Substitutions in a minibinder against a DUF4296 protein

The target is a DUF4296 domain-containing protein from Candidatus Thermokryptus mobilis, or possibly one domain of it: MGFKWVCCLIFLALFFSCRSGKGKSDDKFVEVYGEVLLLSEKFSSDSLLLKAKVDSLLKSKKMSYQQFDSLSRVYSENPKRWVEFFDKVKRYIDEKSSNASRNR

The starting design is a 91-residue minibinder: MLERLRRFLRRLLRRLRRTENPDEIIITPFIELQVFALEVISENPDLSEEEAEVAASIFDFATRTFVRFLRGEDPPEIAEEILEFLRREAQ

Computed backbone of the complex, before any changes:
Amino acid sequence: MGFKWVCCLIFLALFFSCRSGKGKSDDKFVEVYGEVLLLSEKFSSDSLLLKAKVDSLLKSKKMSYQQFDSLSRVYSENPKRWVEFFDKVKRYIDEKSSNASRNR
Amino acid sequence: MLERLRRFLRRLLRRLRRTENPDEIIITPFIELQVFALEVISENPDLSEEEAEVAASIFDFATRTFVRFLRGEDPPEIAEEILEFLRREAQ
């Protein structure tokens, strides 16, 4: 009885962690999307290098092009969610650009 | 917002018509539409539902065509789709 209740609570916590993991996935995707935009701006004149850079980035984040596309579509299908997501991407880019300016 | 977006799209389309490289025709809209969205959100954080819906659909198109390009789909074909899309949305 108590062991089964403890297992249920652990399972529910893991289930909520999976939901929070989806929240962590959202933060990961914010970072990935922001990095793709930064790479695109930096290497906009060299499309072959840009493709290589984005491919390397996605591999390092263990994300396929299909997953990237699917995730971006999830946000674009809900306008309120898209605004919230893009605000996070903006904050990520602003923070990274500010640090790069200082370090330059 | 919609009229500002249409003016922006017309300027972007005018720029792209002078561009011969199909890769640039794909990459430039992806960047420029995101920069526009960043500016709009920064200035008007309370977009109407209609405005957000239009922006999100254009964002989706730009992202999806960019992903097709990254996956190795034919650049001239994608570029033509982008030019057609922008022409329609700029009307």

The site is mostly helical. The binder's second and third helices cover a surface that includes the target's aromatic Tyr33, Trp82 and Phe86, hydrophobic Leu50 and Val54, and polar Ser47, Asp69, Arg73 and Ser76. All structures and binding outcomes here come from computation, not experiment. Each trial makes substitutions in the binder, starting from the best design so far, and is compared with that design.

1. The binder's Leu70, in the third helix, rests against the target's Lys51, Val54 and Tyr65. What does Leu70 to Tyr do? The variant is predicted to bind worse and is set aside. Tyrosine keeps those neighbors and hydrogen-bonds to the target's Asp55 and Tyr65, but the salt bridge from binder Asp60 to target Arg73 disappears. Accommodating the ring may disturb the fit elsewhere.

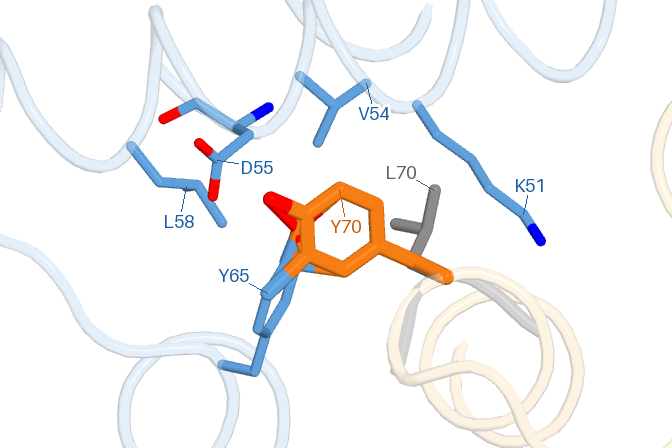
Leu70 to Tyr near Lys51, Val54, Asp55 and Tyr65, with the old side chain gray, the new one orange and target residues blue. Only one of the repeated predictions is pictured each time, with dashes for its possible hydrogen bonds; only those that persist from model to model count as bonds in the text.

2. Ile27, in the second helix, touches the target's Ser44, Ser47 and Leu50. How does Ile27 to Gly fare? It is expected to reduce affinity greatly, so isoleucine stays. No reliable bound arrangement emerges. Glycine removes the hydrophobic side chain and favors helices poorly, and either could contribute.

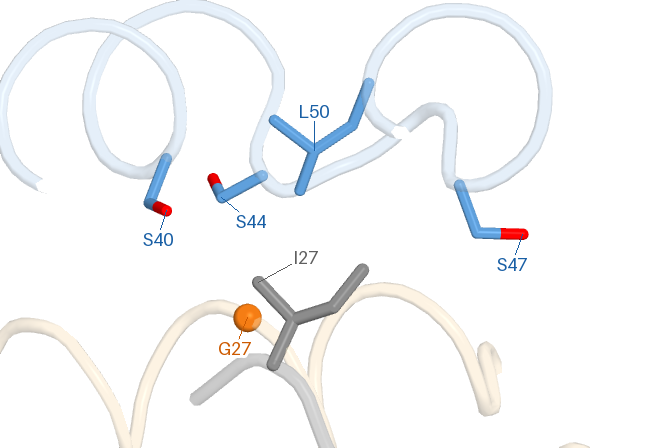
Ile27 to Gly beside the target's Ser44, Ser47 and Leu50.

3. Ala52, in the third helix, meets the target's Pro79. What follows from Ala52 to Tyr? This design is predicted to bind worse and is dropped. The ring reaches the target's Trp82 and Val83 as well, while the binder's Glu53 loses Pro79. The added bulk probably displaces its neighbor.

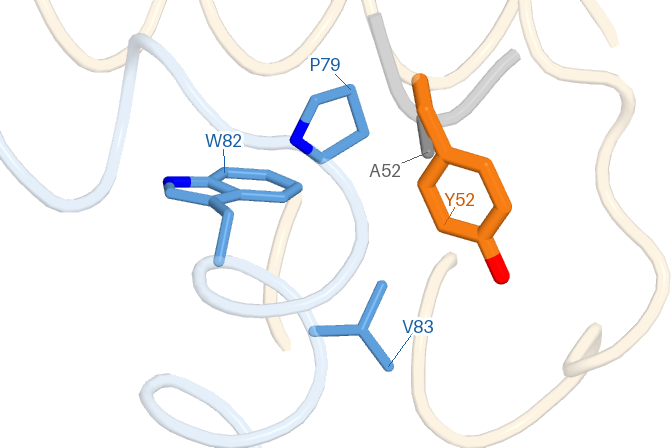
Ala52 to Tyr with the target's Pro79, Trp82 and Val83.

4. Gln34, in the second helix, lies against the target's Tyr33, Leu37 and Phe86. What is the effect of Gln34 to Glu? Predicted affinity is about the same, and glutamine remains. The similarly shaped glutamate keeps all three contacts and hydrogen-bonds to Tyr33, perhaps offsetting the cost of a charge among hydrophobic neighbors.

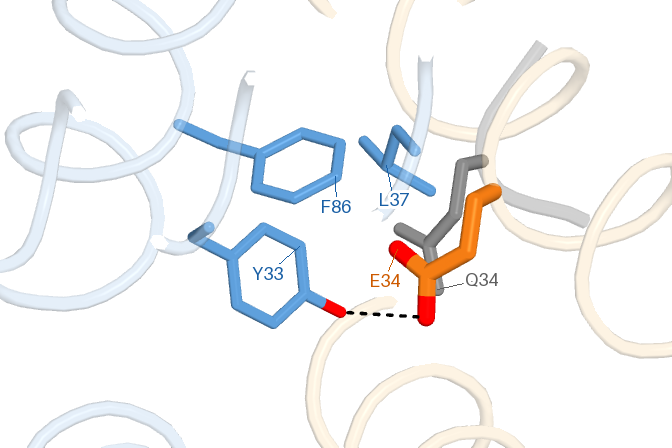
Gln34 to Glu among the target's Tyr33, Leu37 and Phe86.

5. The binder's Leu47 sits in a loop and only grazes the target's Val83. What about Leu47 to Tyr? Predicted binding hardly changes, so the substitution is not kept. Tyrosine makes fuller contact with Val83, but this peripheral spot seems to contribute little.

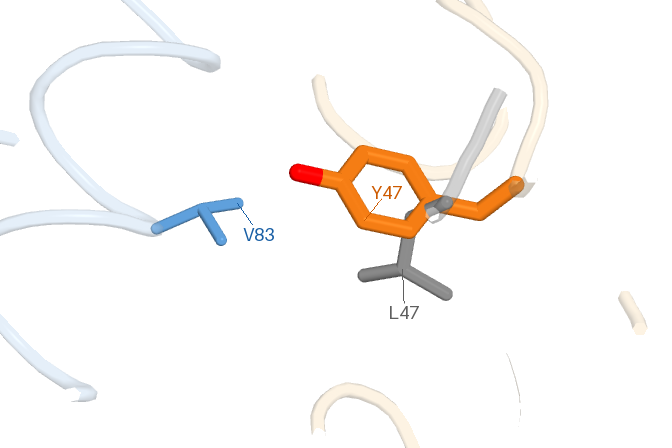
Leu47 to Tyr next to the target's Val83.

6. Phe69, in the third helix, lies on the target's Ser47 and Lys51. What happens with Phe69 to Asn? It is expected to reduce affinity and goes no further. Asparagine loses Ser47 and scarcely reaches Lys51. A short polar group probably cannot replace a ring lying along the hydrocarbon part of lysine.

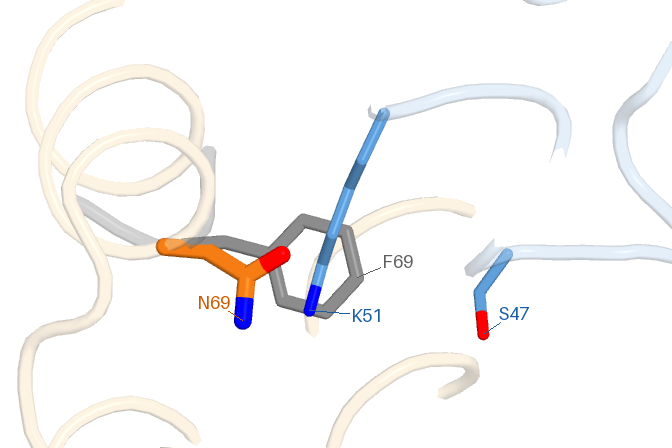
Phe69 to Asn beside the target's Ser47 and Lys51.

7. With that phenylalanine still against the target's Ser47 and Lys51, how does Phe69 to Trp compare? The variant is predicted to bind better and becomes the best design so far. Tryptophan keeps both contacts, adds the target's Leu50 and forms a hydrogen bond with Lys51 involving the backbone. Together with the asparagine result, this suggests that a broad ring suits the patch.

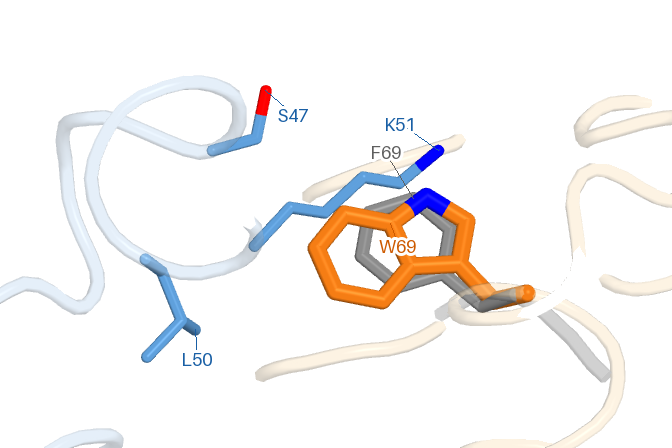
Phe69 to Trp with the target's Ser47, Leu50 and Lys51.

8. Phe66, in the third helix, contacts the target's Leu50. What comes of Phe66 to Lys? The design is predicted to bind far worse, and phenylalanine stays. The complex can no longer be modelled with confidence. A likely cause is the cost of burying a charge against leucine in place of a nonpolar ring.

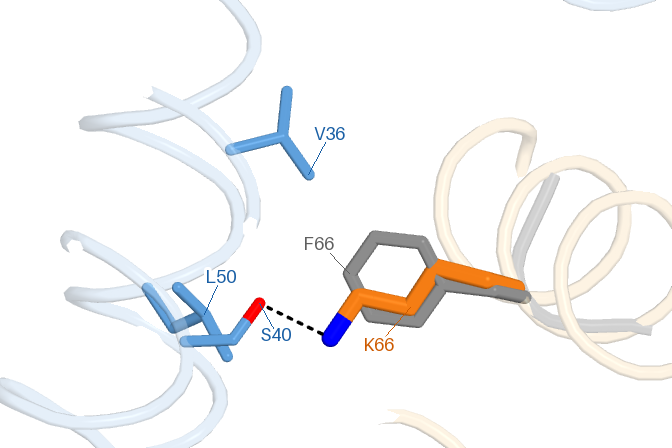
Phe66 to Lys near the target's Val36, Ser40 and Leu50.

9. In the third helix, Asp60 hydrogen-bonds to the target's Ser76, Phe66 touches Leu50, and Leu70 meets Lys51, Val54 and Tyr65. What do Asp60 to Lys, Phe66 to Tyr and Leu70 to Lys do together? They are expected to reduce affinity sharply, and none is kept. No dependable placement on the target is found. Making two hydrophobic contacts more polar could be responsible, but the three effects cannot be separated.

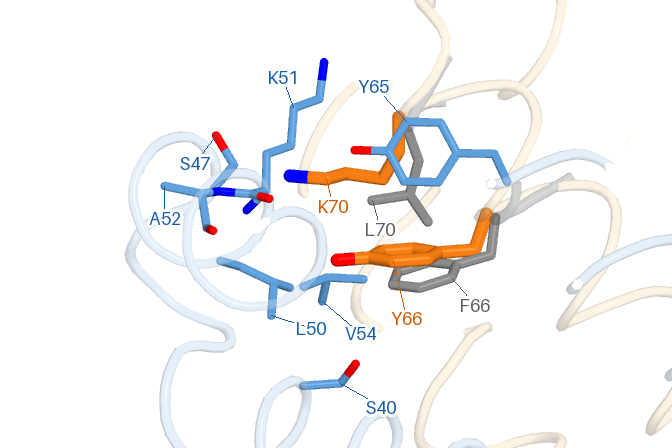
Leu70 to Lys and Phe66 to Tyr, laid onto the earlier design's pose near the target's Leu50, Lys51, Val54 and Tyr65.

10. Val67, in the third helix, touches the target's Phe68 and Asp69. How does Val67 to Ala turn out? It is predicted to bind worse and is discarded. Alanine retains Asp69 but loses Phe68. That hydrophobic contact apparently matters more than a new one between binder Thr63 and target Ser72.

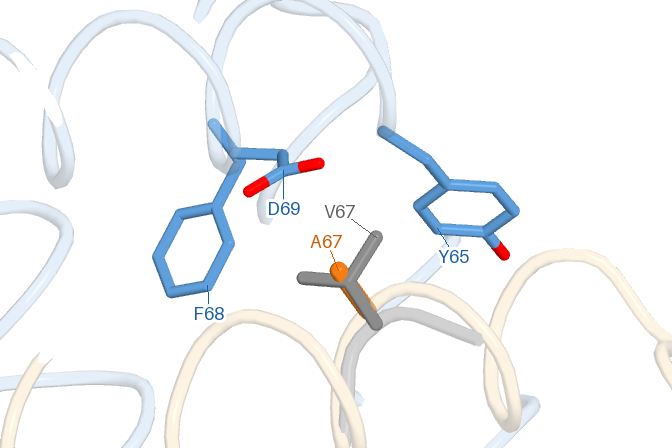
Val67 to Ala near the target's Tyr65, Phe68 and Asp69.

11. The binder's Asp60 touches and hydrogen-bonds to the target's Ser76. What does Asp60 to Arg bring? It is expected to enhance affinity and is carried forward alongside Trp69. Arginine stays against Ser76 and now bonds to its backbone, while the binder's Ala56 loses contact with that serine. The longer side chain may allow better bonding geometry, though the contacts do not clearly explain the gain.

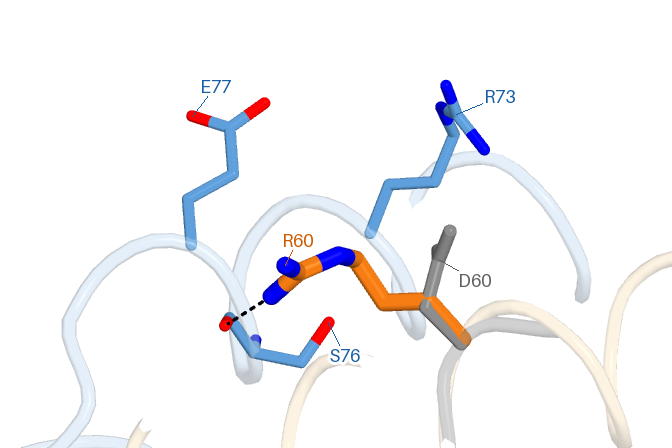
Asp60 to Arg near the target's Arg73, Ser76 and Glu77.

12. Phe30, in the second helix, covers the target's Tyr33, Val36, Leu37 and Ser40. Leu38, in the same helix, meets Phe86 and Lys90, and Leu70 still meets Lys51, Val54 and Tyr65. What results from Phe30 to Gly, Leu38 to Met and Leu70 to Ala? The combination is predicted to bind worse and is left behind. Methionine adds the target's Ile93, but glycine only brushes Leu37 and alanine keeps just Tyr65. The binder's Phe66 shifts from Leu50 to Val36 and Val54. Lost hydrophobic bulk is a plausible cause, though no substitution is isolated.

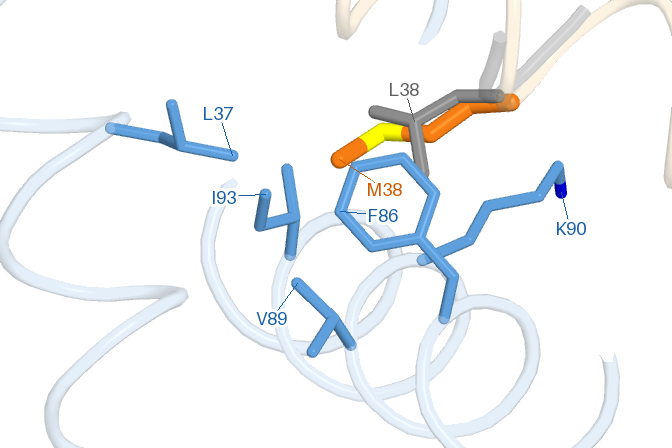
Leu38 to Met with the target's Leu37, Phe86, Lys90 and Ile93.

13. Val35, in the second helix, has no steady target contact. In the third, Ala55 touches the target's Trp82 and Arg60 bonds to the backbone of Ser76. How do Val35 to Arg, Ala55 to Leu and Arg60 to Tyr fare? Together they are expected to enhance affinity, and all three join the best design so far. Arg35 forms a salt bridge with the target's Glu41, and Leu55 offers Trp82 a larger nonpolar side chain. Tyr60 lies across the target's Asp69, Ser72, Arg73 and Ser76, hydrogen-bonding to Asp69. Binder Arg64 also no longer sits close to the like-charged Arg73. Any of these could help, so the credit is shared.

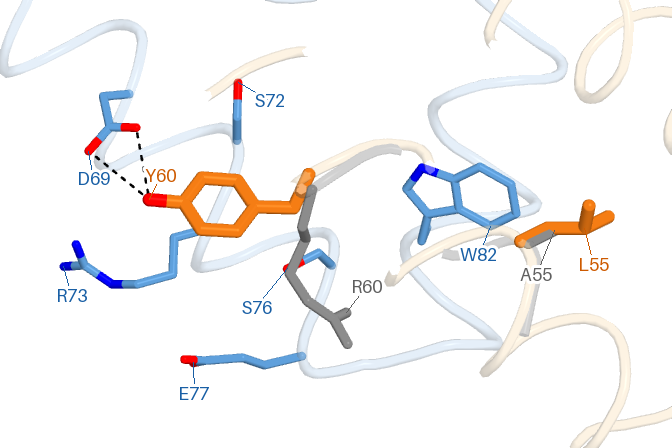
Arg60 to Tyr and Ala55 to Leu near the target's Asp69, Ser72, Arg73, Ser76 and Trp82.

14. Ile27 contacts the target's Ser44, Ser47 and Leu50, the loop's Leu47 grazes Val83, and Arg71, in the third helix, touches Tyr65. What do Ile27 to Glu, Leu47 to Ile and Arg71 to Pro do? This design is predicted to bind worse and is not adopted. Glu27 loses Ser44 and hydrogen-bonds to Ser47, while the binder's Asp23 loses its own bond to that serine. The other two keep their contacts. A charge beside Leu50 or a proline straining the helix might be responsible.

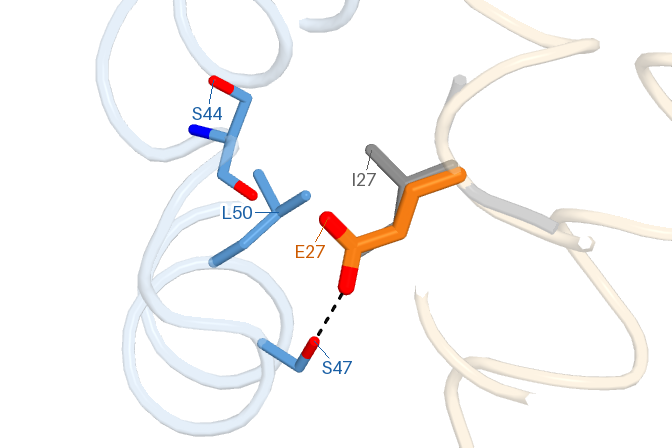
Ile27 to Glu beside the target's Ser44, Ser47 and Leu50.

15. Arg15, in the first helix, has no steady target contact. Tyr60 spans the target's Asp69, Ser72, Arg73 and Ser76, and Trp69 covers Ser47, Leu50 and Lys51. What follows from Arg15 to Lys, Tyr60 to Asp and Trp69 to Tyr? They are expected to reduce affinity and are dropped. Lys15 likewise has no steady partner. Asp60 forms a salt bridge with Arg73 and a hydrogen bond with Ser76 but gives up the ring's broad contact, and Tyr69 touches only Lys51. Reduced coverage at either position, or both, probably outweighs the new bonds.

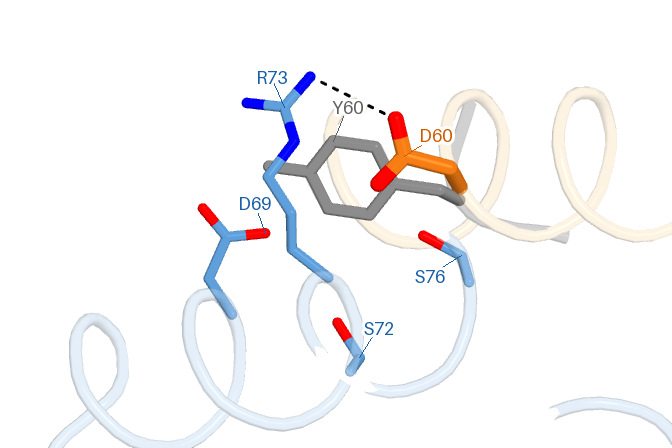
Tyr60 to Asp with the target's Asp69, Ser72, Arg73 and Ser76.

16. Leu38 lies against the target's Phe86 and Lys90. Where does Leu38 to Ile lead? Predicted affinity is essentially unchanged, and leucine stays. Isoleucine keeps both contacts, suggesting that the exact branching of this hydrophobic side chain matters little.

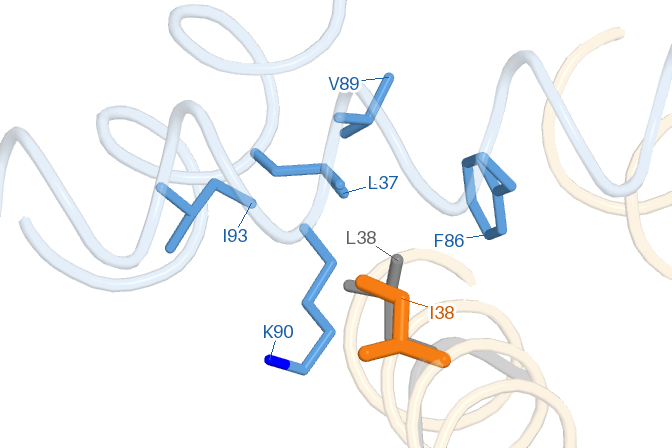
Leu38 to Ile near the target's Leu37, Phe86 and Lys90.

17. Phe59, in the third helix, touches the target's Tyr33, Ser72, Ser76, Trp82, Phe85 and Phe86. What is the effect of Phe59 to Val? The variant is predicted to bind about as well and is not taken up. Valine retains only Trp82 and Phe86, and several other binder residues gain or lose partners. The contacts do not explain why losing so much costs so little.

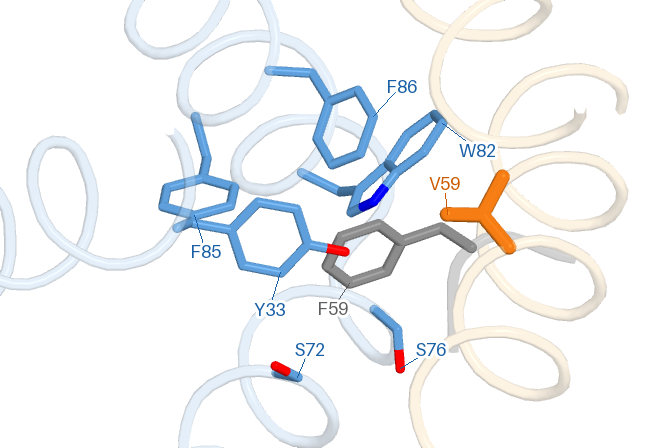
Phe59 to Val among the target's Tyr33, Trp82, Phe85 and Phe86.

18. Tyr60 bonds to the target's Asp69 and covers Ser72, Arg73 and Ser76, while Phe66 touches Leu50 and Val67 touches Phe68. What happens with Tyr60 to Val, Phe66 to Trp and Val67 to Ile? The set is predicted to bind far worse and is discarded. Val60 keeps only Ser76, Trp66 trades Leu50 for Val36 and Val54, and Ile67 adds Asp69. Losing the tyrosine's contacts and fitting in a bulkier ring may both hurt, but neither is tested alone.

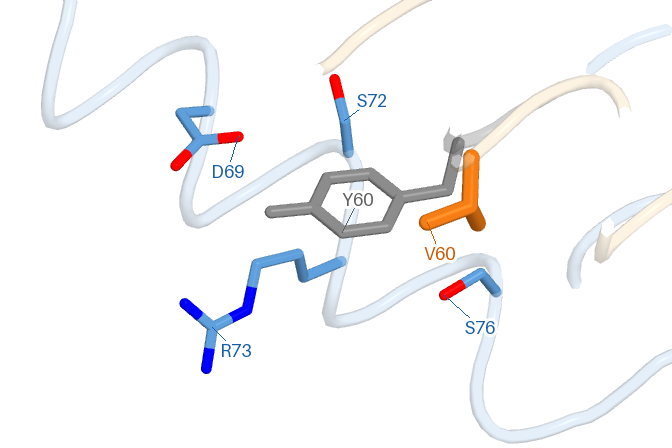
Tyr60 to Val near the target's Asp69, Ser72, Arg73 and Ser76.

The best design overall comes from trial 13. It differs from the start at Arg35, Leu55, Tyr60 and Trp69, has a confidently modelled interface, and is predicted to bind far better: MLERLRRFLRRLLRRLRRTENPDEIIITPFIELQRFALEVISENPDLSEEEAEVLASIFYFATRTFVRWLRGEDPPEIAEEILEFLRREAQ

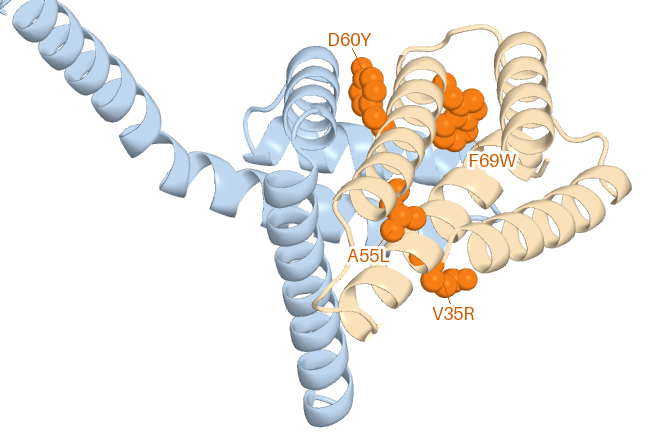
The final complex, with the target pale blue, the binder pale orange and side chains that differ from the start as orange spheres.

The predictions favor hydrophobic cover around the target's Leu50, supplied by the binder's Ile27, Phe66 and Trp69. Leucine suits binder position 70, beside the target's Val54 and Tyr65, and position 67 needs enough bulk to reach the target's Phe68. Binder Phe30 covers the target's Val36 and Leu37, though it is never changed alone.

At the target's polar stretch from Asp69 to Ser76, the predictions favor a large hydrogen-bonding side chain at binder position 60. Arginine helps on its own, while support for Tyr60, for Arg35 opposite the target's Glu41 and for Leu55 against its Trp82 comes only as a group. Binder positions 34, 38, 47 and 59 each tolerate the substitution tried singly.

The predictions disfavor glycine at binder position 27, lysine at 66, a small polar residue at 69, alanine at 67 and tyrosine at 52 or 70. Extra contacts or hydrogen bonds do not reliably raise predicted affinity, especially when existing ones are lost to make room.